Interface edits in a minibinder against an organic solvent tolerance-like protein

The target was the organic solvent tolerance-like N-terminal domain-containing protein from Thermodesulfobacteriota.

Target sequence: MLKKGFLVMAFVFWCSLALAKEPISIKADHMEVLEKENKVIFTGHVVAKKKDFTIFADKLVVFYQLINGKREVKKIEATGKVKIKRGELLAHSEKASYFRDKDILILEGSPVIWQGDNTVKGSRITFYLSEERYVAESDPSERAEAILFTE

Starting binder sequence: SVNYEGLSDEELREVVNEEIESDNEENEGRVIEVDGQILDPSEPTNALSLSFAKQAVELLSEAFGVLAGDR

Here is the predicted structure of the unmutated complex.
């Protein structure tokens, strides 16, 4: 975003204002750092927010890794009555996992996603985010389904 | 407190949306609150935890932004 020199002069005011307007918050009952396992764990009434993104969960685990001596997030797992809002998108599941290296998001445990008038359901929904595609799976007792509204 | 069992998909959507909207609150800065208390960012262990937590929220927000069709 700040890569162009002439835009830096014009955007110094803009970038300063933009940074001030994107707060991030996490609330939880408990936090634990397990350095031997490269994890940070938030437990109990977890709520995380950024702008128009909100996630609720019973537990949020952040797995990290060392790359060139820097600690970076590798994987994120939210479990227990997971509820997500991002703009007009809503989602509910028992588990949400994000894998940074492959840019894959997985929702499990009776996941449901609402986006506009569309609904996607399954027992597991895998999003290949860089490929902009998804796969909804079901077991024999639960069907994946989508509900579309037409005129 | 709300029992989700037996709800239709549309009823569940409404309950989830209402719960999120009732808890919709902006923070003025980057804040991590544990057990009702804001973590002290000057402590070295907290500084790393705050950095990982911030990265995690940014990554999740961006991931679900792709699903939402934003940018």
């Amino acid at each position: 975003m700040l890569k162009k020199g002439f835009l830096v002069m014009a955007f110094v005011f803009w970038c300063s204002l933009a940074l001030a307007k994107e707060p991030i918050s996490i609330k939880a009952d408990h936090m634990e750092v397990l350095e031997k396992e490269n994890k940070v764990i938030f437990t109990g009434h977890v709520v995380a927010k950024k702008k128009d993104f909100t996630i609720f969960a019973d537990k949020l685990v952040v797995f990290y890794q060392l790359i060139n001596g820097k600690r970076e997030v590798k994987k994120i797992e939210a479990t227990g009555k997971v509820k997500i809002k991002r703009g007009e998108l809503l989602a509910h599941s028992e588990k949400a996992s994000y894998f940074r290296d492959k840019d894959i998001l997985i929702l499990e445990g009776s996941p449901v996603i609402w986006q506009g008038d569309n609904t996607v359901k399954g027992s597991r929904i895998t999003f290949y985010l860089s490929e902009e595609r998804y796969v909804a799976e079901s077991d024999p007792s639960e069907r994946a389904e989508a509900i579309l509204f037409t005129e | 407190s709300v029992n989700y069992e037996g709800l239709s998909d549309e009823e569940l959507r409404e309950v989830v949306n209402e719960e999120i909207e009732s808890d919709n609150e902006e923070n003025e800065g980057r804040v991590i609150e544990v057990d009702g208390q804001i973590l002290d960012p000057s402590e070295p262990t907290n500084a790393l935890s705050l950095s990982f937590a911030k990265q995690a929220v940014e990554l999740l927000s961006e991931a679900f932004g792709v699903l939402a069709g934003d940018r």

All structures and binding outcomes here were predicted by computer, and none was measured.

1. The first trial made Y4I and F64M in the starting binder, the initial reference. Y4, in a loop, lay against target H92, while F64, on helix 2, sat among target F53, I84, R86 and L105. The pair was predicted to impair binding severely and was dropped. No reliable bound structure emerged, so the loss of either aromatic ring could have been responsible.

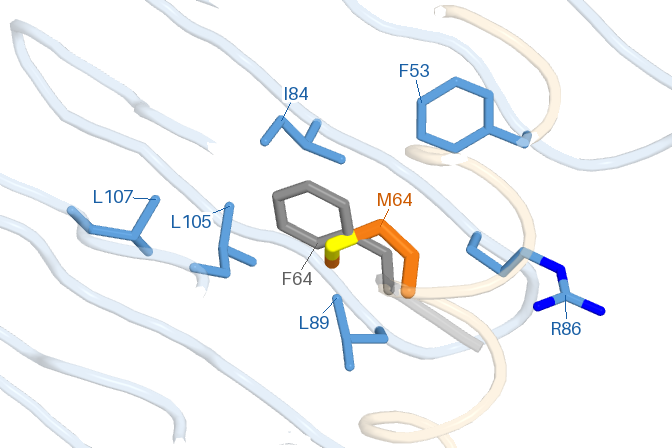
F64M beside target F53, I84, R86 and L105, with the old side chain gray, the new one orange and target residues blue. The close-ups each come from a single predicted structure, whose polar contacts are dashed; some don't hold up in repeat predictions, and the text doesn't count them.

2. Next came D9E and D35P. On helix 1, D9 formed a salt bridge with target K121 and a backbone hydrogen bond to W114; loop residue D35 paired with the backbone of target A28. Predicted binding was essentially unchanged, and the reference stayed. E9 kept both partners and reached target T119. Proline, lacking an amide hydrogen, only grazed A28, a loss apparently tolerated or offset.

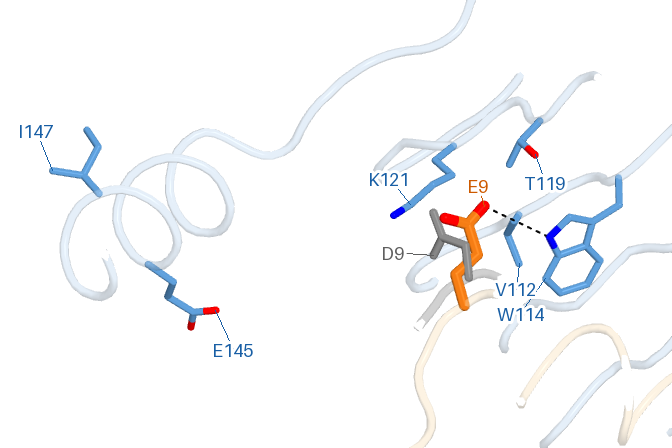
D9E with target W114, T119 and K121.

3. This trial combined E25S, at a loop position without steady target contact, and A56I, where helix 2 met target V62 and I76. The variant was a poorer predicted binder and was set aside. Its placement was uncertain, though isoleucine may have been too bulky for the space alanine occupied.

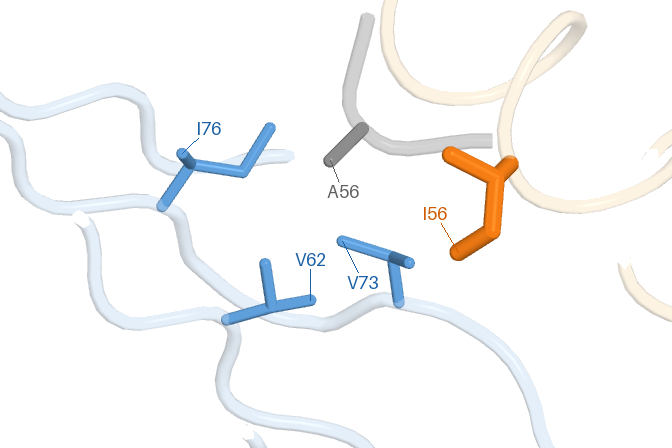
A56I laid onto the earlier design's pose, with target V62, V73 and I76.

4. The single edit V31Y altered a binder strand residue whose backbone paired with target I24 and I26. It was expected to enhance affinity greatly, and the variant became the reference. Tyrosine preserved the pairing and also lay against target S25 and K27, suggesting that its broad ring covered surface beyond valine's reach.

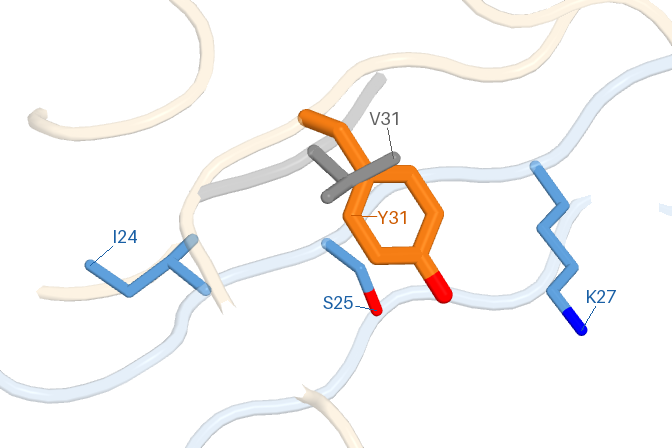
V31Y with target I24, S25 and K27.

5. Y31L replaced that tyrosine along target I24 to K27, while L48D changed a helix 2 residue resting on target R71. Together they were predicted to impair binding, and neither was kept. L31 held no steady contact, and D48 scarcely reached R71 despite its complementary charge. Lost packing at either site could explain the result.

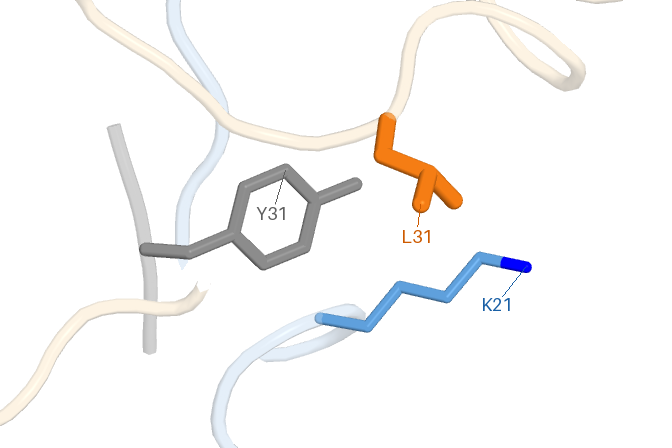
Y31L near target K21, with the old binder laid onto the new pose.

6. N27V was paired with S51E. Loop residue N27 touched target P23 and hydrogen-bonded to S25; S51, on helix 2, had no steady partner. This was a better predicted binder, and both edits joined Y31 in the reference. V27 nestled against target P23, I24, S25 and K49, while E51 remained unengaged. Broader loop packing seemed the likelier cause, although neither edit was tested alone.

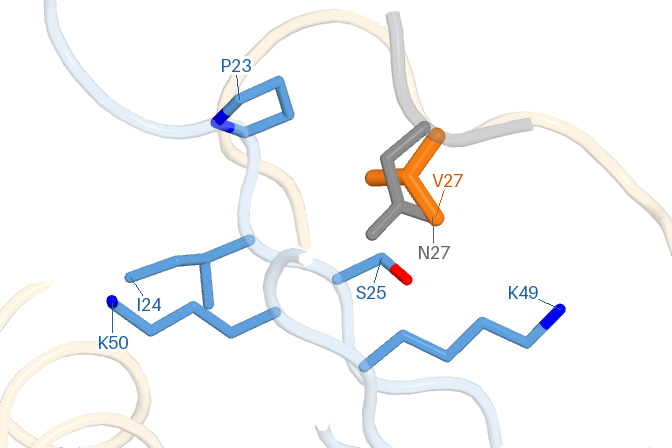
N27V with target P23, I24, S25 and K49.

7. I32Q and L48Y followed. On the binder strand, I32 contacted target M31 and F42, whereas L48 now only brushed target R71. Expected affinity fell sharply, so the reference stood. Q32 lost steady contact, and Y48 engaged no more than leucine had. A polar amide probably suited the methionine and phenylalanine patch poorly.

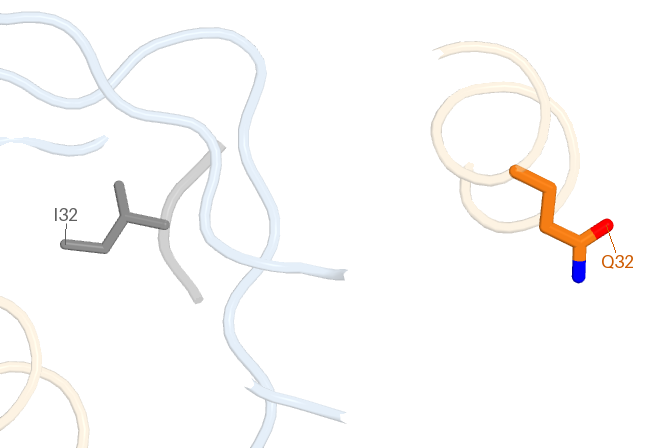
I32Q, with the old binder laid onto the new pose and no target residue close enough to draw.

8. L39M changed a binder loop residue that leaned on target M31. The edit was predicted to impair binding greatly and was discarded. Methionine only skimmed M31, and binder D23 lost its salt bridge with target K49. These changes did not readily explain so large an effect.

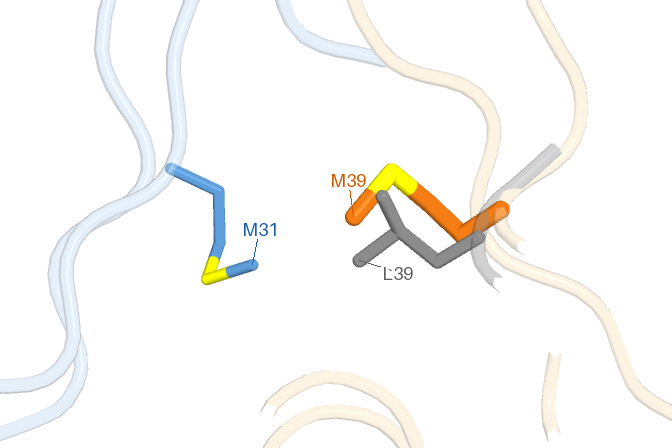
L39M beside target M31.

9. R71Y replaced the binder's last residue, which had marginal contact with target E132. The result was a much poorer predicted binder and was not retained. Tyrosine settled against E132, but distant binder N17 lost its contacts with target K85 and L90. Removing a positive charge near glutamate may have mattered; the link to helix 1 was unclear.

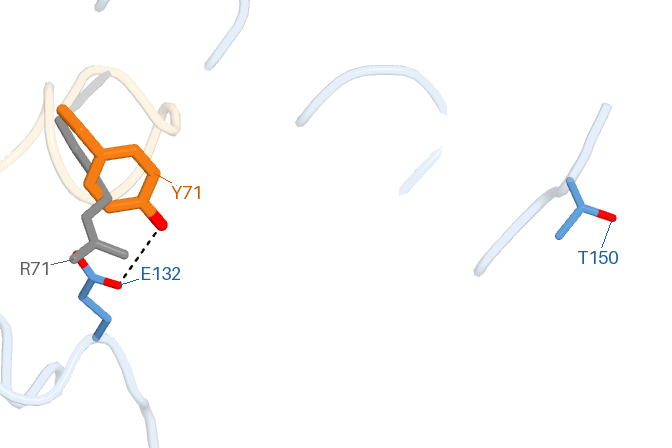
R71Y with target E132 and T150.

10. E33D shortened a binder strand residue that paired with the backbones of target I26 and A28 and lay against K27. It was expected to reduce affinity substantially, so glutamate stayed. D33 lost those contacts and merely grazed target D29. With charge conserved, aspartate's shorter reach and weaker preference for strands were plausible causes.

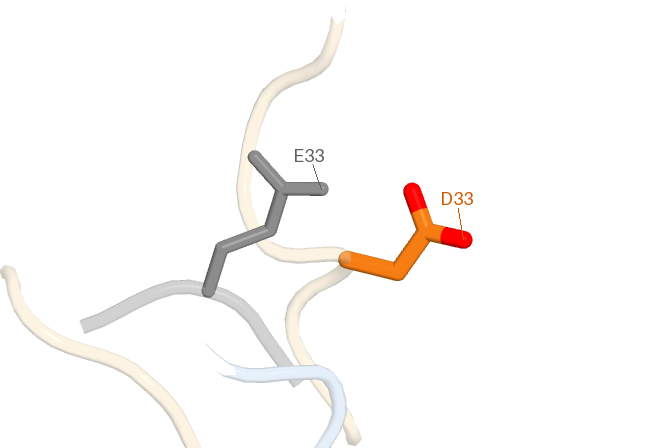
E33D, with the old binder laid onto the new pose and no target residue within drawing distance.

11. This trial made R30Y and V66Y. Strand residue R30 touched target K21 and I24 and hydrogen-bonded to the E22 backbone; V66, on helix 2, met target L129. Predicted binding weakened, leaving the reference in place. Y30 retained only I24, and Y66 hardly reached L129. The lost hydrogen bond or a poorly fitting ring could have contributed.

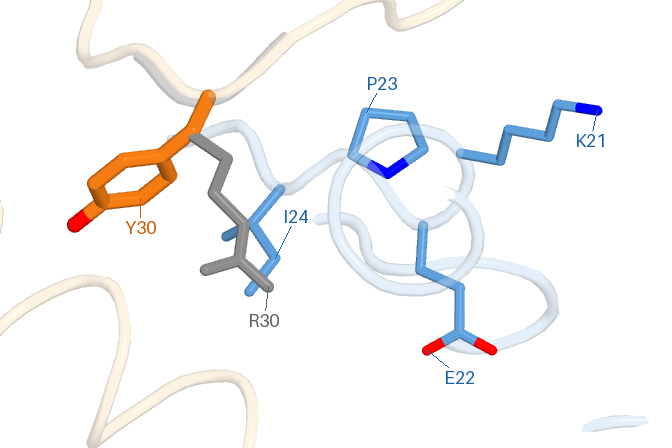
R30Y with target K21, E22, P23 and I24.

12. Near the binder's C terminus, G65D and R71V changed residues that lightly touched target R86 and E132, respectively. The variant was a far poorer predicted binder and was dropped. D65 formed a salt bridge with R86, and V71 met target I113, Q115, V120 and F127. However, the binder shifted and helix 1 lost contacts with target T54, K85 and L90, perhaps outweighing the local gains.

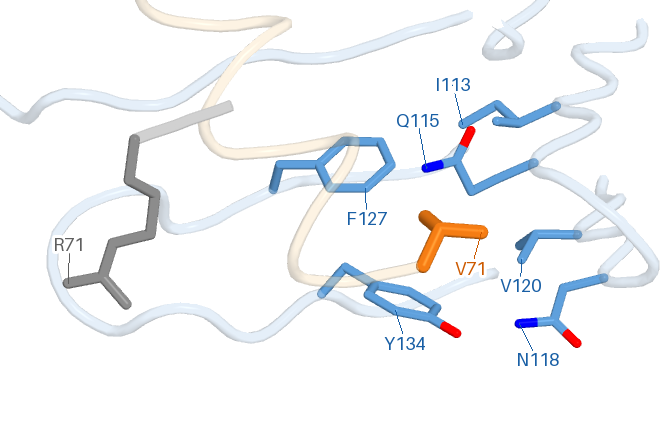
R71V with target I113, Q115, V120 and F127, the old binder laid onto the new pose.

13. D23Y replaced a loop aspartate that touched target F56 and held K49 through a salt bridge and a backbone hydrogen bond. Expected affinity hardly moved, and aspartate stayed. Tyrosine hydrogen-bonded to target K27 and spread over V47, K49 and F56, apparently an even exchange of charge pairing for packing.

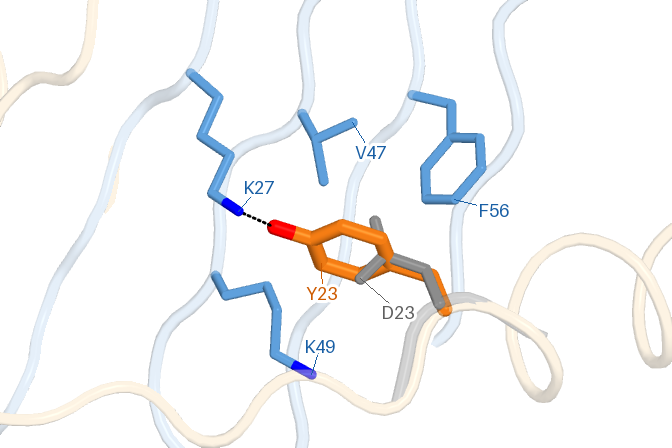
D23Y with target K27, V47, K49 and F56.

14. A63L and F64H altered neighbors on helix 2. A63 faced target Y98, and F64 occupied the pocket lined by target F53, I84, R86 and L105. The edits were predicted to impair binding severely and were discarded. The complex could not be modelled reliably; leucine may have crowded Y98, or histidine may have been too polar for the largely hydrophobic pocket.

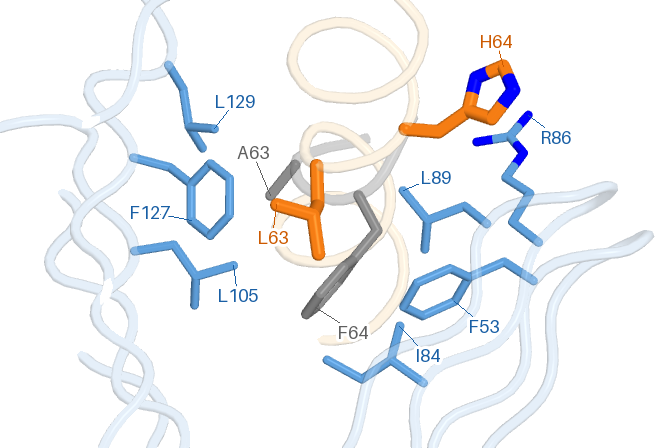
F64H and A63L with target F53, I84, R86, L105 and L129.

15. F52I and S61D also lay on helix 2. F52 contacted target V40, Y64 and R71, while S61 touched target F53 and hydrogen-bonded to R86. The pair was predicted to improve binding and entered the reference. I52 kept those partners and added target V62 and V73. D61 formed salt bridges with target K50 and R86, despite the like charge of nearby target D52. Closer hydrophobic fit, charge pairing or both could have helped.

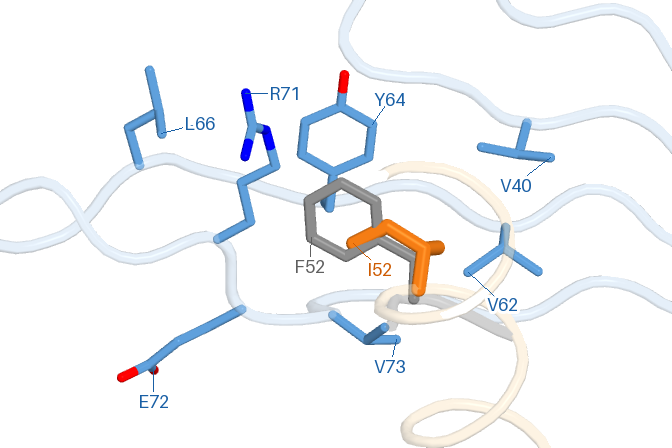
F52I with target V40, V62, Y64, R71 and V73.

16. Next were N17Y and L39A. On helix 1, N17 hydrogen-bonded to target K85 and touched L90; binder L39 rested on target M31. Predicted binding was comparable, and neither edit was adopted. Y17 lay against K85 and L90, while A39 lost steady contact. Binder V34 now reached M31, possibly compensating, so leucine at 39 did not appear indispensable.

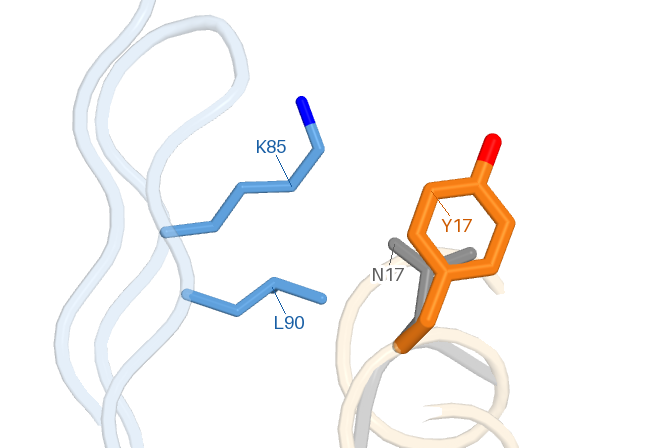
N17Y with target K85 and L90.

17. S49F and V57D changed helix 2, where S49 met target M31 and V57 sat among target I24, I26, K50 and F53. They were expected to reduce affinity and were not kept. F49 added target V33, but D57 only skimmed its surroundings. Placing a charge in this mostly nonpolar site probably cost more than the ring could recover.

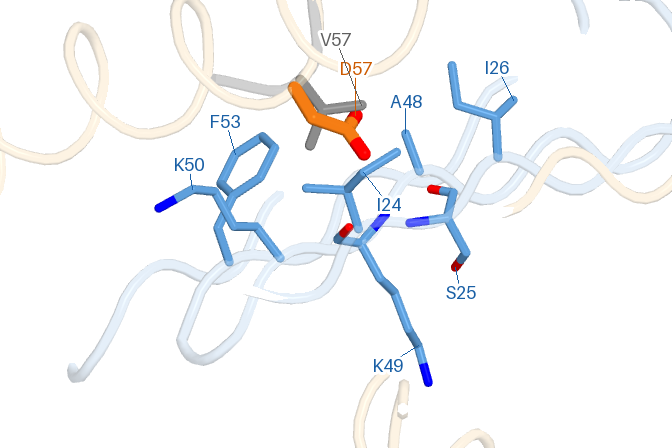
V57D with target I24, I26, K50 and F53.

18. R13L and I20M edited helix 1. R13 lay on target W114 and hydrogen-bonded to the G116 backbone; I20 contacted target T54, F56, K83, I84 and K85. A poorer predicted binder resulted, and the reference held. Both new residues kept their packing partners, but the G116 bond disappeared, as did that between binder N17 and target K85. These polar losses offered a possible explanation.

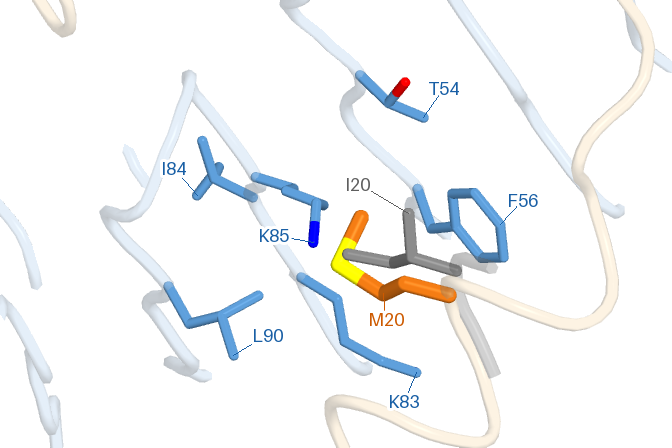
I20M with target T54, F56, K83, I84 and K85.

19. D23Y was tried again, now alongside I52 and D61. Binder D23 still bridged to target K49 and touched F56. The edit was predicted to leave binding about the same and was not adopted. Tyrosine again engaged target K27, V47, K49 and F56, while binder E25 lost its backbone hydrogen bond to K49. Gains and losses seemingly balanced.

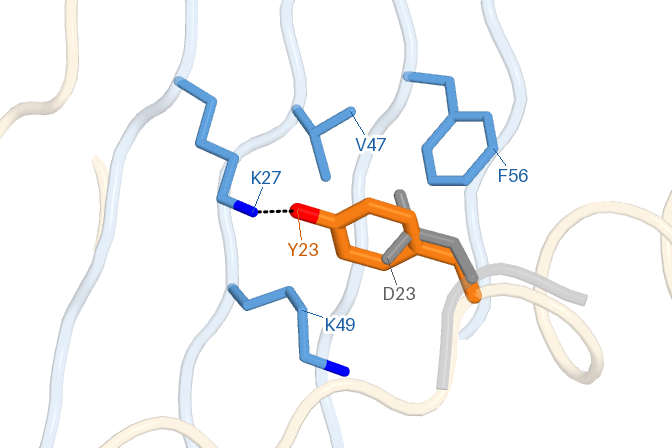
D23Y beside target K27, V47, K49 and F56.

The best design was the reference from trial 15, carrying N27V, V31Y, S51E, F52I and S61D. It was a far better predicted binder than the start.

Final binder sequence: SVNYEGLSDEELREVVNEEIESDNEEVEGRYIEVDGQILDPSEPTNALSLEIAKQAVELLDEAFGVLAGDR

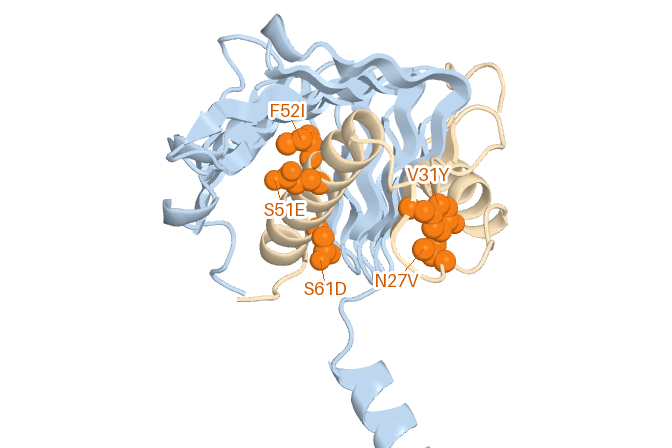
The final complex, with the target pale blue, the binder pale orange and side chains that differ from the start as orange spheres.

The predictions favored a binder strand paired with target I24, I26 and A28, carrying tyrosine at 31, hydrophobic isoleucine at 32 and glutamate at 33, with valine at 27 in the preceding loop. Of the retained edits, only V31Y had its benefit isolated. Along helix 2, they favored branched hydrophobic residues at 52 and 57, small ones at 56 and 63, phenylalanine at 64, and aspartate at 61 between target K50 and R86, although all these preferences came from paired edits. Helix 1 contributed hydrophobic packing through I20 and hydrogen bonds through R13 and N17, while loop position 23 accepted either aspartate or tyrosine.

The predictions argued against polar side chains at binder positions 32, 57 and 64, added bulk at 56 and 63, aspartate at 33, methionine at 39, and tyrosine or valine in place of the terminal arginine. New local contacts appeared most useful when the strand and both helices stayed seated on the target.